# Stepwise edits to an antibody Fv against a KTSC domain-containing protein

Target, a KTSC domain-containing protein from Levilactobacillus: MPLTIINSEVVAAVSYAEGCGLLEVRLKNGQVRVYCNVTEKTLLEFLDADDVDYFYDDVLCHHSYIVIE

Starting Fv (heavy chain HC and light chain LC, each numbered sequentially): VH: EVQLVESGGGLVQPGGSLRLSCAASGFSISDKAMHWVRQAPGKGLEWVASIRLSRDSTYYADSVKGRFTISADTSKNTAYLQMNSLRAEDTAVYYCARIDLVYTDDDIKWEHYWGQGTLVTVSS VL: DIQMTQSPSSLSASVGDRVTITCRASQSILSLLAWYQQKPGKAPKLLIYSATSLQSGVPSRFSGSRSGTDFTLTISSLQPEDFATYYCQQLNLERDRLTFGQGTKVEIK

Structure prediction before any mutation:
């Protein structure tokens, strides 16, 4: 999935590498995180969430990530 | 016992207007996206418009933008397509459809409900 | 905009033949692709959702597969009731449109 802009107070954009389950999250504060073991289902639920900021905090807290910027 | 029932099709002159209705039962139209899809005689399926009430959003194909308006009335559980400035190329069977994703614990399912279609003929 | 390229536009086949229809997306759509069967005068009927999942009540001779942005519908042994037009349909990630392939008409040889 190519880089997709997110309407959110916290998240600016995301991209997804489906073969690896890697979700790249670009935050509005400038940090870039790569979350591991993110399923396509979790990604689609995130994109469909009514409250993206809540979903980001509540769901992705259970996924490991690294900071790459 | 999900049903979608289109109505309002008919014969109309070029430049005229027509309003299509899609009465839904067995689910709430406010939960997931609702669509209009048309098929001209002997042609393929063409998406026309979508409404997603949960996001207060409407979307249109370029071929109808500015002429058609999709709307909904949640108290009647009914979606509408207002068609203005009709052209001969708008002649088609118009289907109402509910197509969206449903997330279960383990899977992604699809809602895929279609009406029977209503014929719109734009002719002099 | 995501372009869906469906091929072939038509094919002729005999009962018992293996039939393969393809759709290619111009960019990644994940697994957000469905296959429909349509007979004249009828609404489309869902066969396959999420690229590979067989819809309930659909015969097991229908299957879907995916390789990247290439999607395939296969009918393993064509039956008389399978002569119809088939469409792929994608949901885009922003959910601001649907896109249908151009259709594939499967006819008796």
């Amino acid at each position: 999935m190519p880089l997709t802009i997110i309407n959110s107070e916290v998240v600016a954009a995301v991209s997804y590498a489906e073969g690896c389950g890697l979700l790249e999250v670009r935050l509005k504060n400038g940090q870039v995180r790569v979350y591991c073991n993110v399923t396509e289902k979790t990604l689609l639920e995130f994109l469909d969430a009514d409250d993206v900021d809540y979903f980001y905090d509540d769901v992705l807290c259970h996924h490991s990530y690294i900071v790459i910027e | 016992e999900v049903q979608l029932v289109e109505s309002g099709g008919g014969l109309v002159q070029p430049g005229g207007s027509l309003r299509l209705s899609c009465a839904a039962s067995g689910f709430s139209i406010s939960d997931k996206a609702m669509h209009w899809v048309r098929q001209a005689p002997g042609k393929g399926l063409e998406w026309v418009a979508s409404i997603r009430l949960s996001r207060d959003s409407t979307y249109y194909a370029d071929s109808v933008k500015g002429r058609f308006t999709i709307s909904a009335d949640t108290s009647k559980n009914t979606a509408y397509l207002q068609m203005n400035s009709l052209r001969a190329e708008d002649t088609a069977v118009y289907y109402c459809a509910r197509i969206d994703l449903v997330y279960t614990d383990d899977d992604i399912k699809w809602e895929h409900y279609w009406g029977q279609g209503t014929l719109v003929t734009v002719s002099s | 905009d995501i372009q869906m390229t469906q091929s072939p536009s038509s094919l002729s086949a005999s009962v018992g033949d293996r039939v393969t229809i393809t759709c290619r997306a111009s960019q990644s759509i994940l697994s957000l692709l469905a296959w429909y069967q349509q007979k004249p005068g009828k609404a489309p009927k869902l066969l396959i959702y999420s690229a590979t999942s067989l819809q309930s009540g659909v015969p097991s001779r229908f299957s879907g597969s995916r390789s990247g942005t290439d999607f395939t519908l296969t009918i393993s042994s064509l039956q008389p009731e399978d002569f119809a037009t088939y469409y792929c349909q994608q949901l885009n990630l922003e959910r601001d449109r649907l896109t249908f392939g151009q259709g594939t008409k499967v006819e008796i040889k």

All structures and binding changes were computational predictions, not measurements.

1. HC Asp106Glu with LC Leu30Ile ranked worse than the starting design. LC Leu30 had packed against target Glu18, Glu40 and Leu44, whereas HC Asp106 had only grazed target Lys41. Isoleucine branches nearer the backbone and may have fitted less well, but the variant could not be placed reliably.

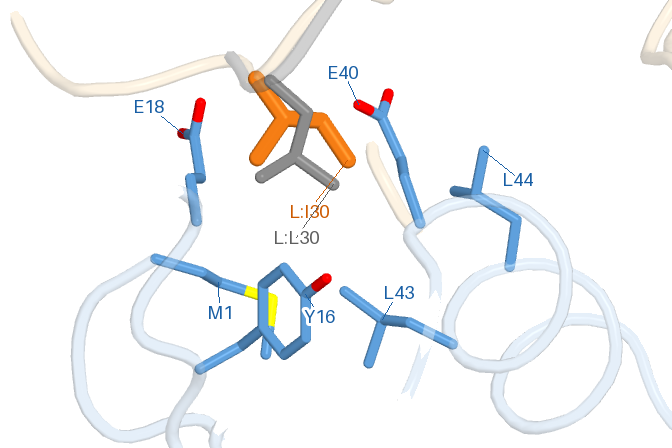
LC Leu30Ile near target Glu18, Glu40 and Leu44, with the old side chain gray, the new one orange and target residues blue. Each close-up shows one of several predicted models, with close polar atoms joined by dashes; the text goes by what most predictions agree on, which may be fewer bonds.

2. With LC Leu30Met and LC Ser31Ala, computed binding went down sharply. LC Ser31 had hydrogen-bonded to target Glu40 through both backbone and side chain. Alanine lacks the hydroxyl, and the more flexible methionine may have loosened the adjacent packing, although no dependable structure was available to confirm either explanation.

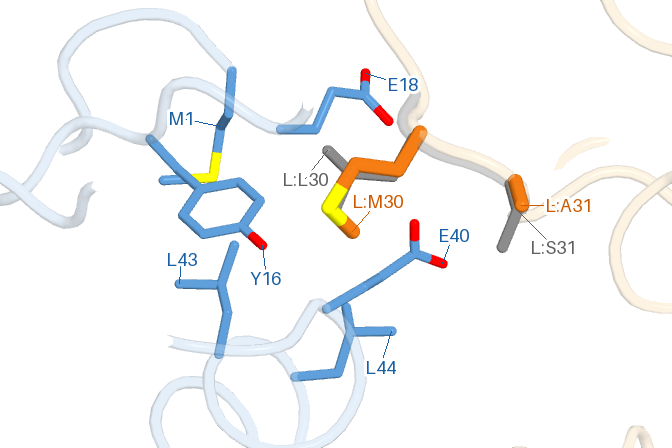
LC Leu30Met and LC Ser31Ala, superimposed on the earlier pose, near target Glu18, Glu40 and Leu44.

3. The predicted effect of HC Leu101Met with LC Ser31Thr was strongly negative. HC Leu101 had only skimmed target Leu44 and Asp48. Threonine retained a hydroxyl, but its added methyl group may have hindered bonding to target Glu40. The new pose was uncertain, and either edit could have been responsible.

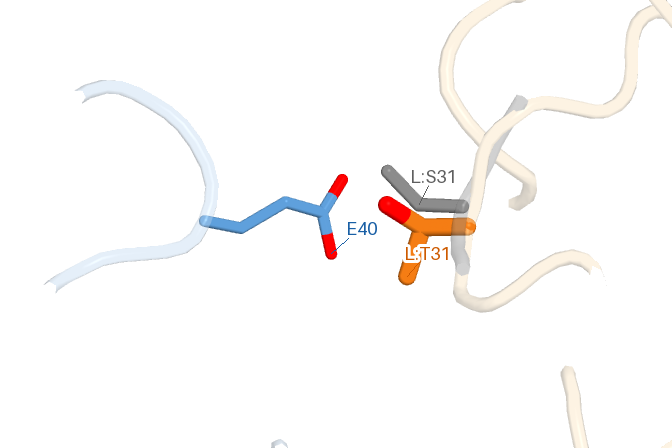
LC Ser31Thr, superimposed on the earlier pose, beside target Glu40.

4. HC Asp105Glu and LC Ser31Lys left computed binding about the same and were not kept. LC Lys31 retained only the backbone hydrogen bond to target Glu40. However, the HC Glu105 backbone bonded to target Lys41, HC Ile108 reached target Leu44, and LC Arg66 gained a salt bridge to target Glu40. These gains, and lysine's positive charge near a carboxylate, may have offset the missing hydroxyl.

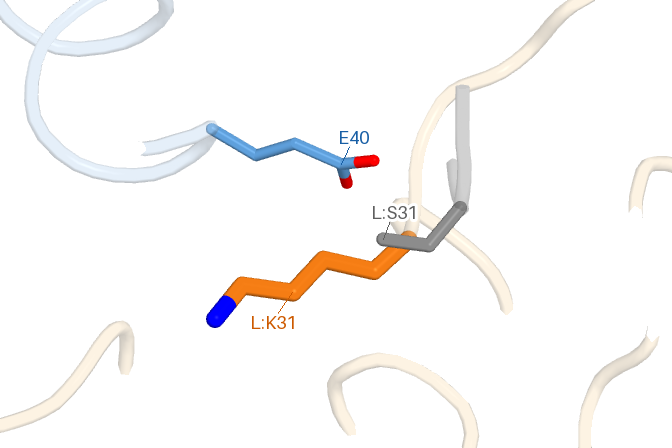
LC Ser31Lys beside target Glu40.

5. After HC Asp105His and LC Ser28Tyr, the modelled interface deteriorated. LC Ser28 had hydrogen-bonded to target Glu18, while HC Asp105 had made little contact. Tyrosine holds its hydroxyl much farther from the backbone and perhaps could not reproduce that bond, though its placement remained unresolved.

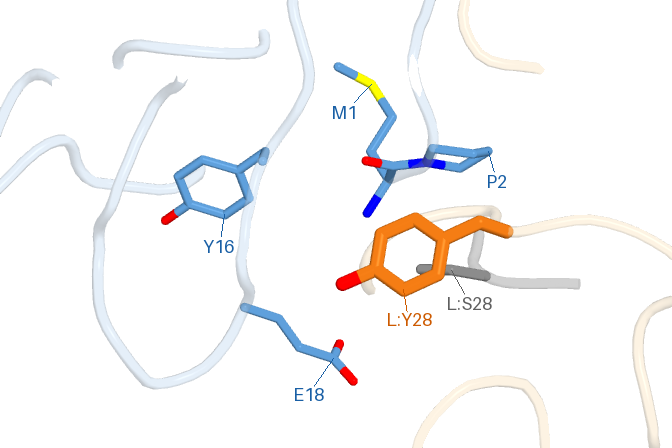
LC Ser28Tyr near target Met1, Pro2, Tyr16 and Glu18.

6. HC Thr104Val with LC Ser31Leu ranked far worse. HC Thr104 had bonded to target Lys41 through its backbone, which valine could in principle also do. Leucine offered target Glu40 neither serine's hydroxyl nor lysine's charge, a plausible cost that could not be verified without a reliable pose.

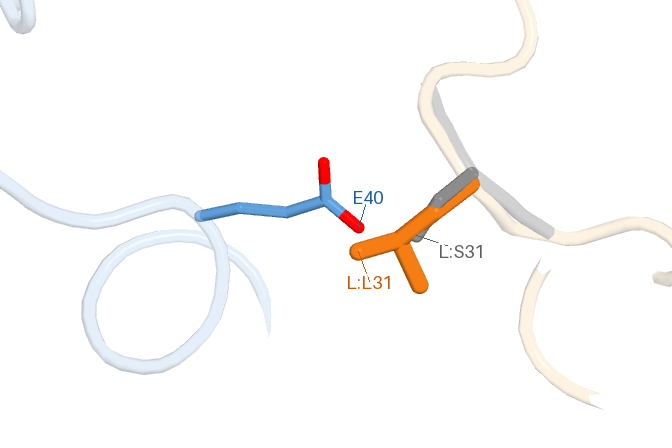
LC Ser31Leu, superimposed on the earlier pose, beside target Glu40.

7. HC Asp106Pro and HC Ile108Leu had a negative predicted effect. Both positions lay in CDR-H3 near target Lys41, against which HC Ile108 had packed. Proline restricts the backbone and leucine moves a side-chain branch, so either might have disturbed the loop's fit. The resulting geometry was uncertain.

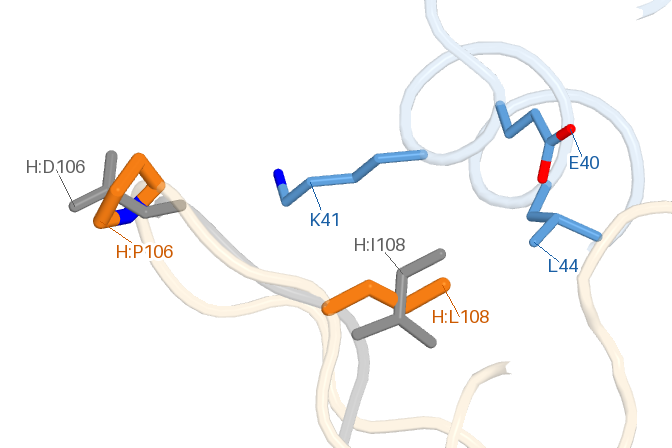
HC Ile108Leu and HC Asp106Pro near target Glu40, Lys41 and Leu44.

8. With HC Asp107Gly and LC Glu94Gln, the modelled interface improved, and this variant replaced the start as the best design so far. In CDR-L3, LC Gln94 packed against target Thr4, which the glutamate had only brushed, while HC Gly107 stayed peripheral. HC Arg55 gained a hydrogen bond to the backbone of target Ala49, and LC Ser28 lost its bond to target Glu18. Removing negative charges may have suited this acidic target.

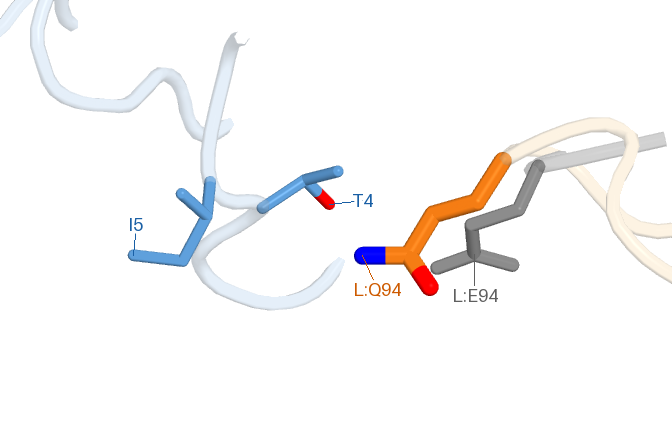
LC Glu94Gln near target Thr4 and Ile5.

9. HC Ser54Phe and HC Thr104Asp lowered computed binding relative to the step 8 design. HC Phe54 rested against target Asp50, which serine had scarcely reached, and HC Asp104 kept the backbone bond to target Lys41. LC Leu30 lost its packing against target Tyr16. A nonpolar ring beside a carboxylate, or the added negative charge, could have accounted for the decline.

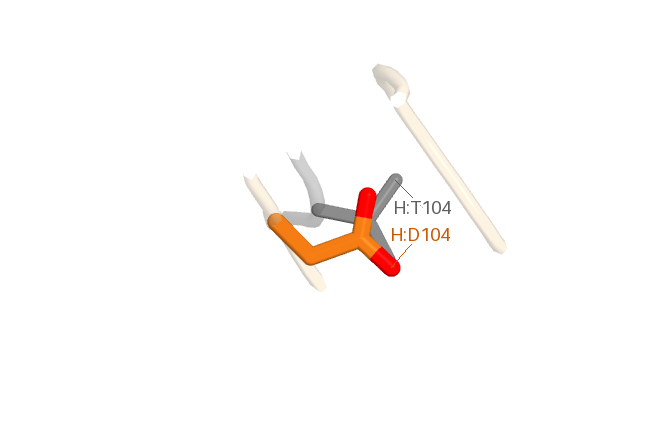
HC Thr104Asp, with no target residue close enough to be drawn.

10. HC Ser28Thr with HC His112Tyr ranked better, and both edits were carried forward. Neither position contacted the target consistently, before or after. Elsewhere, HC Arg52 gained a hydrogen bond to the backbone of target Asp48 and a salt bridge to target Asp50, which also accepted a hydrogen bond from HC Ser54. HC Arg55 and LC Leu30 lost some packing. An indirect shift favoring CDR-H2 was plausible, but the contacts did not reveal how it arose.

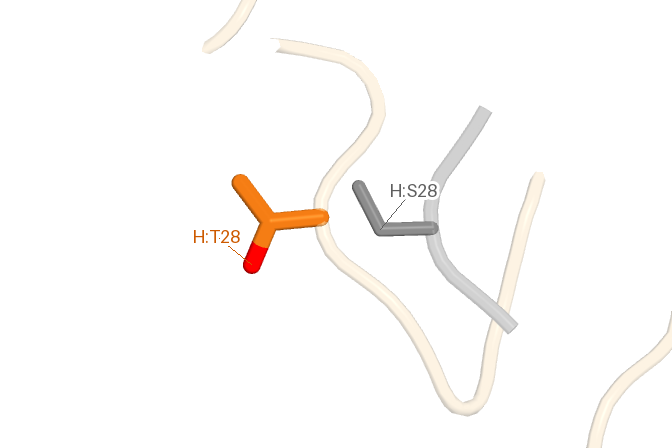
HC Ser28Thr, with no target residue near enough to appear.

11. After HC Arg55His and HC Tyr103Phe, the modelled interface deteriorated markedly. HC Arg55 had hydrogen-bonded to the backbone of target Leu47, Asp48 and Ala49. HC Tyr103 had packed along the target helix, bonding to Asp48 and the Leu44 backbone. Histidine's shorter reach and phenylalanine's missing hydroxyl probably compromised these bonds, although no trustworthy pose emerged.

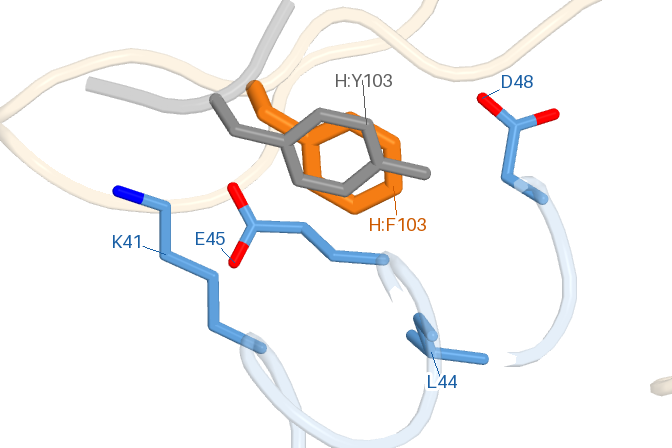
HC Tyr103Phe near target Lys41, Leu44, Glu45 and Asp48.

12. LC Leu93Thr with LC Gln94Arg ranked far worse. In the best design so far, LC Leu93 packed against target Leu44, Leu47 and Asp48, and LC Gln94 bonded to the target's Leu47 backbone. The smaller threonine only grazed target Met1 and Leu47, while the arginine lay against target Thr4. The CDR-H2 bonds gained in step 10 also disappeared, suggesting a broader shift in the pose.

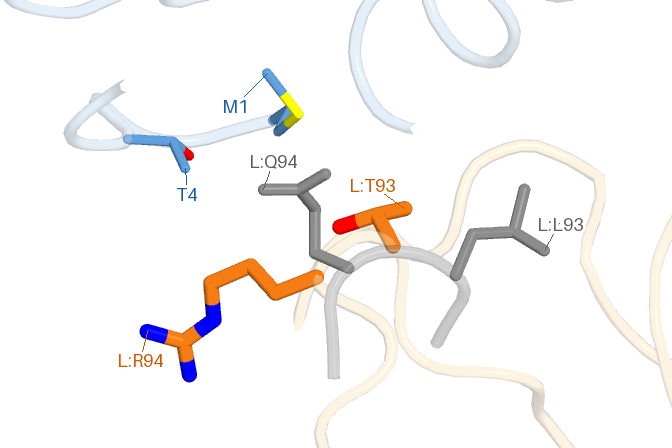
LC Gln94Arg and LC Leu93Thr near target Met1 and Thr4, with the previous binder superimposed on the new pose.

13. With HC Ser54Arg and LC Asn92Gln, computed binding went up, and both edits were kept. HC Arg54 replaced serine's hydrogen bond to target Asp50 with a salt bridge, whereas LC position 92 had no persistent contact in either form. LC Gln27 and LC Leu30 gained packing against target Pro2 and Glu40, respectively. Charge pairing was a plausible contributor, though the edits were not tested separately.

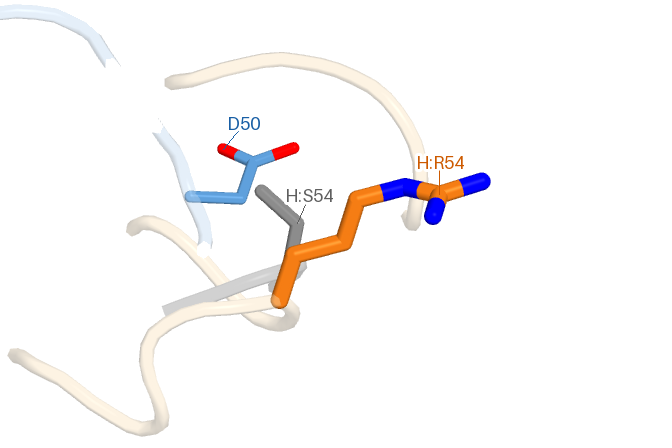
HC Ser54Arg beside target Asp50.

14. HC Arg52Thr and HC Gly107Arg had a strongly negative predicted effect. HC Arg52 had formed salt bridges with target Asp48 and Asp50, while HC Gly107 had merely brushed target Lys41. The variant's placement was uncertain, but a short, neutral threonine could not have supplied those bridges.

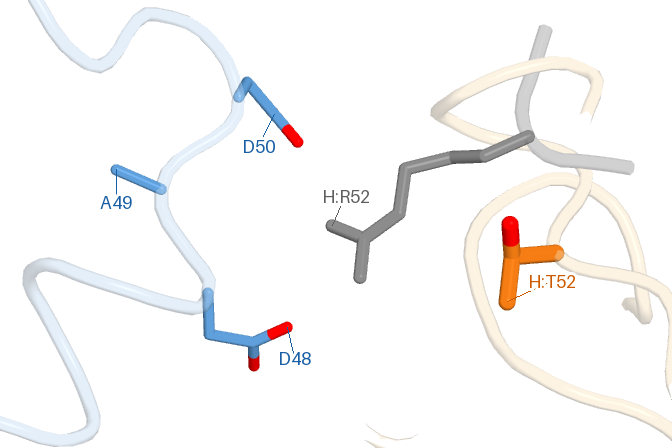
HC Arg52Thr near target Asp48, Ala49 and Asp50.

15. HC Asp105Ser with HC Gly107Asp ranked about level with the best design so far and was not adopted. Both positions remained in only marginal contact with target Lys41. The pair moved a negative charge along the loop without changing the net charge, which may explain why it was tolerated.

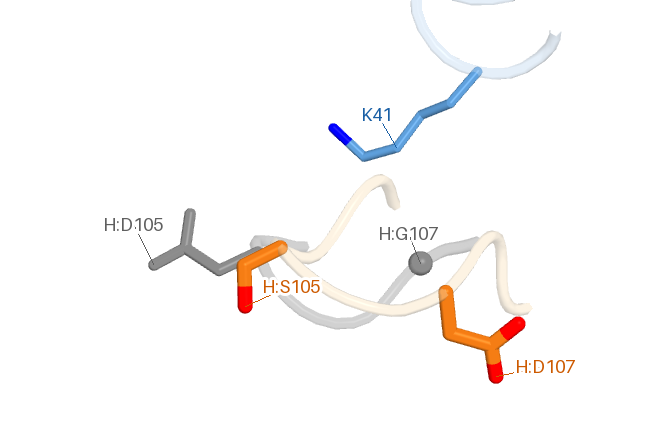
HC Asp105Ser and HC Gly107Asp near target Lys41.

16. Following HC Tyr103Ser and HC Gly107Leu, computed binding fell steeply. HC Ser103 hydrogen-bonded to target Glu45 but lost tyrosine's bonds and its packing against target Lys41, Leu44, Glu45 and Asp48. HC Leu107 stayed peripheral. Together with step 11, this suggested that both the ring and its hydroxyl mattered.

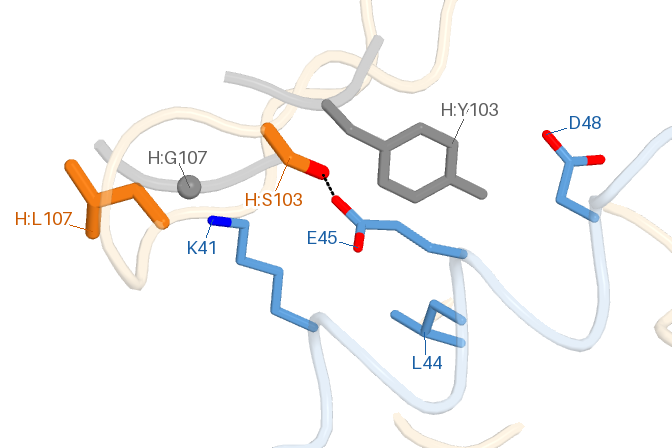
HC Tyr103Ser and HC Gly107Leu near target Lys41, Leu44, Glu45 and Asp48.

17. LC Gln27Leu with LC Leu93Asn ranked far worse. LC Leu27 preserved the packing against target Pro2, but LC Asn93 lay against target Thr4 instead of Leu44, Leu47 and Asp48. LC Ser28 lost its bond to target Glu18, and a new salt bridge from LC Arg95 to target Asp48 did not compensate. As in step 12, a polar residue seemed a poor substitute for leucine beside the target's leucines.

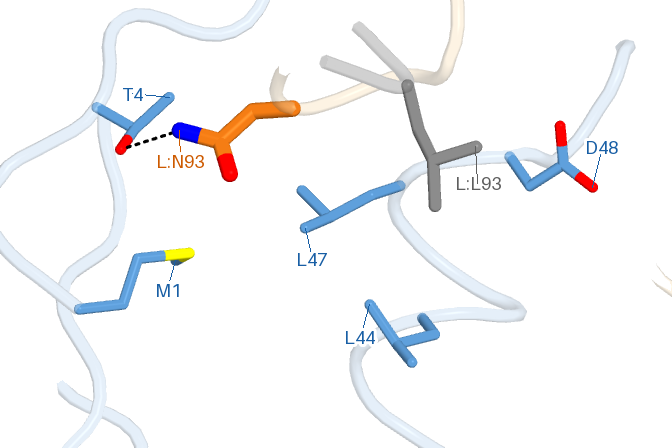
LC Leu93Asn near target Thr4, Leu44, Leu47 and Asp48.

The step 13 design was the best overall and ranked far better than the start, with a confidently predicted interface. It carried HC Ser28Thr, Ser54Arg, Asp107Gly and His112Tyr, with LC Asn92Gln and Glu94Gln.

Final Fv: VH: EVQLVESGGGLVQPGGSLRLSCAASGFTISDKAMHWVRQAPGKGLEWVASIRLRRDSTYYADSVKGRFTISADTSKNTAYLQMNSLRAEDTAVYYCARIDLVYTDDGIKWEYYWGQGTLVTVSS VL: DIQMTQSPSSLSASVGDRVTITCRASQSILSLLAWYQQKPGKAPKLLIYSATSLQSGVPSRFSGSRSGTDFTLTISSLQPEDFATYYCQQLQLQRDRLTFGQGTKVEIK

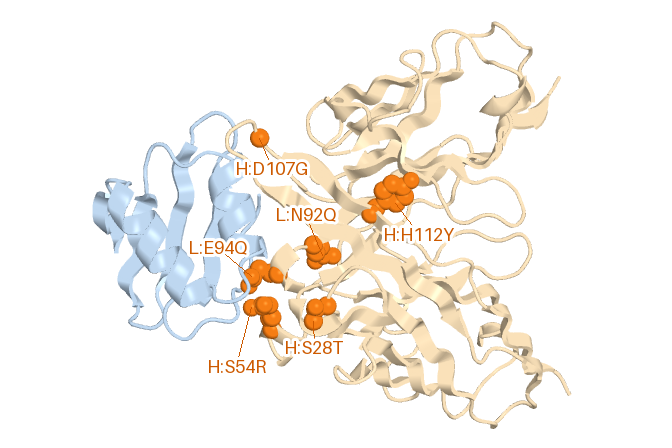
The final complex, with the target pale blue, the binder pale orange and side chains that differ from the start as orange spheres.

The predictions favored nonpolar packing on target Leu44 and Leu47, surrounded by hydrogen-bond donors and positive charges facing the target's acidic residues. At the center, they favored tyrosine at HC 103 and leucine at LC 93, supported by HC Ile108, LC Leu32 and a neutral, hydrogen-bonding glutamine at LC 94. On one side, arginines at HC 52, 54 and 55 engaged target Asp48, Asp50 and the nearby backbone. On the other, LC Ser28, Leu30, Ser31 and Arg66 covered target Glu18 and Glu40.

Because edits came in pairs, preferences at single positions remained inferences. The predictions argued against shortening HC Arg52 or Arg55, removing the ring or hydroxyl of HC Tyr103, making LC 93 polar, reshaping LC Leu30, or placing alanine, threonine or leucine at LC 31. The peripheral HC 105 and 107 appeared more tolerant of change.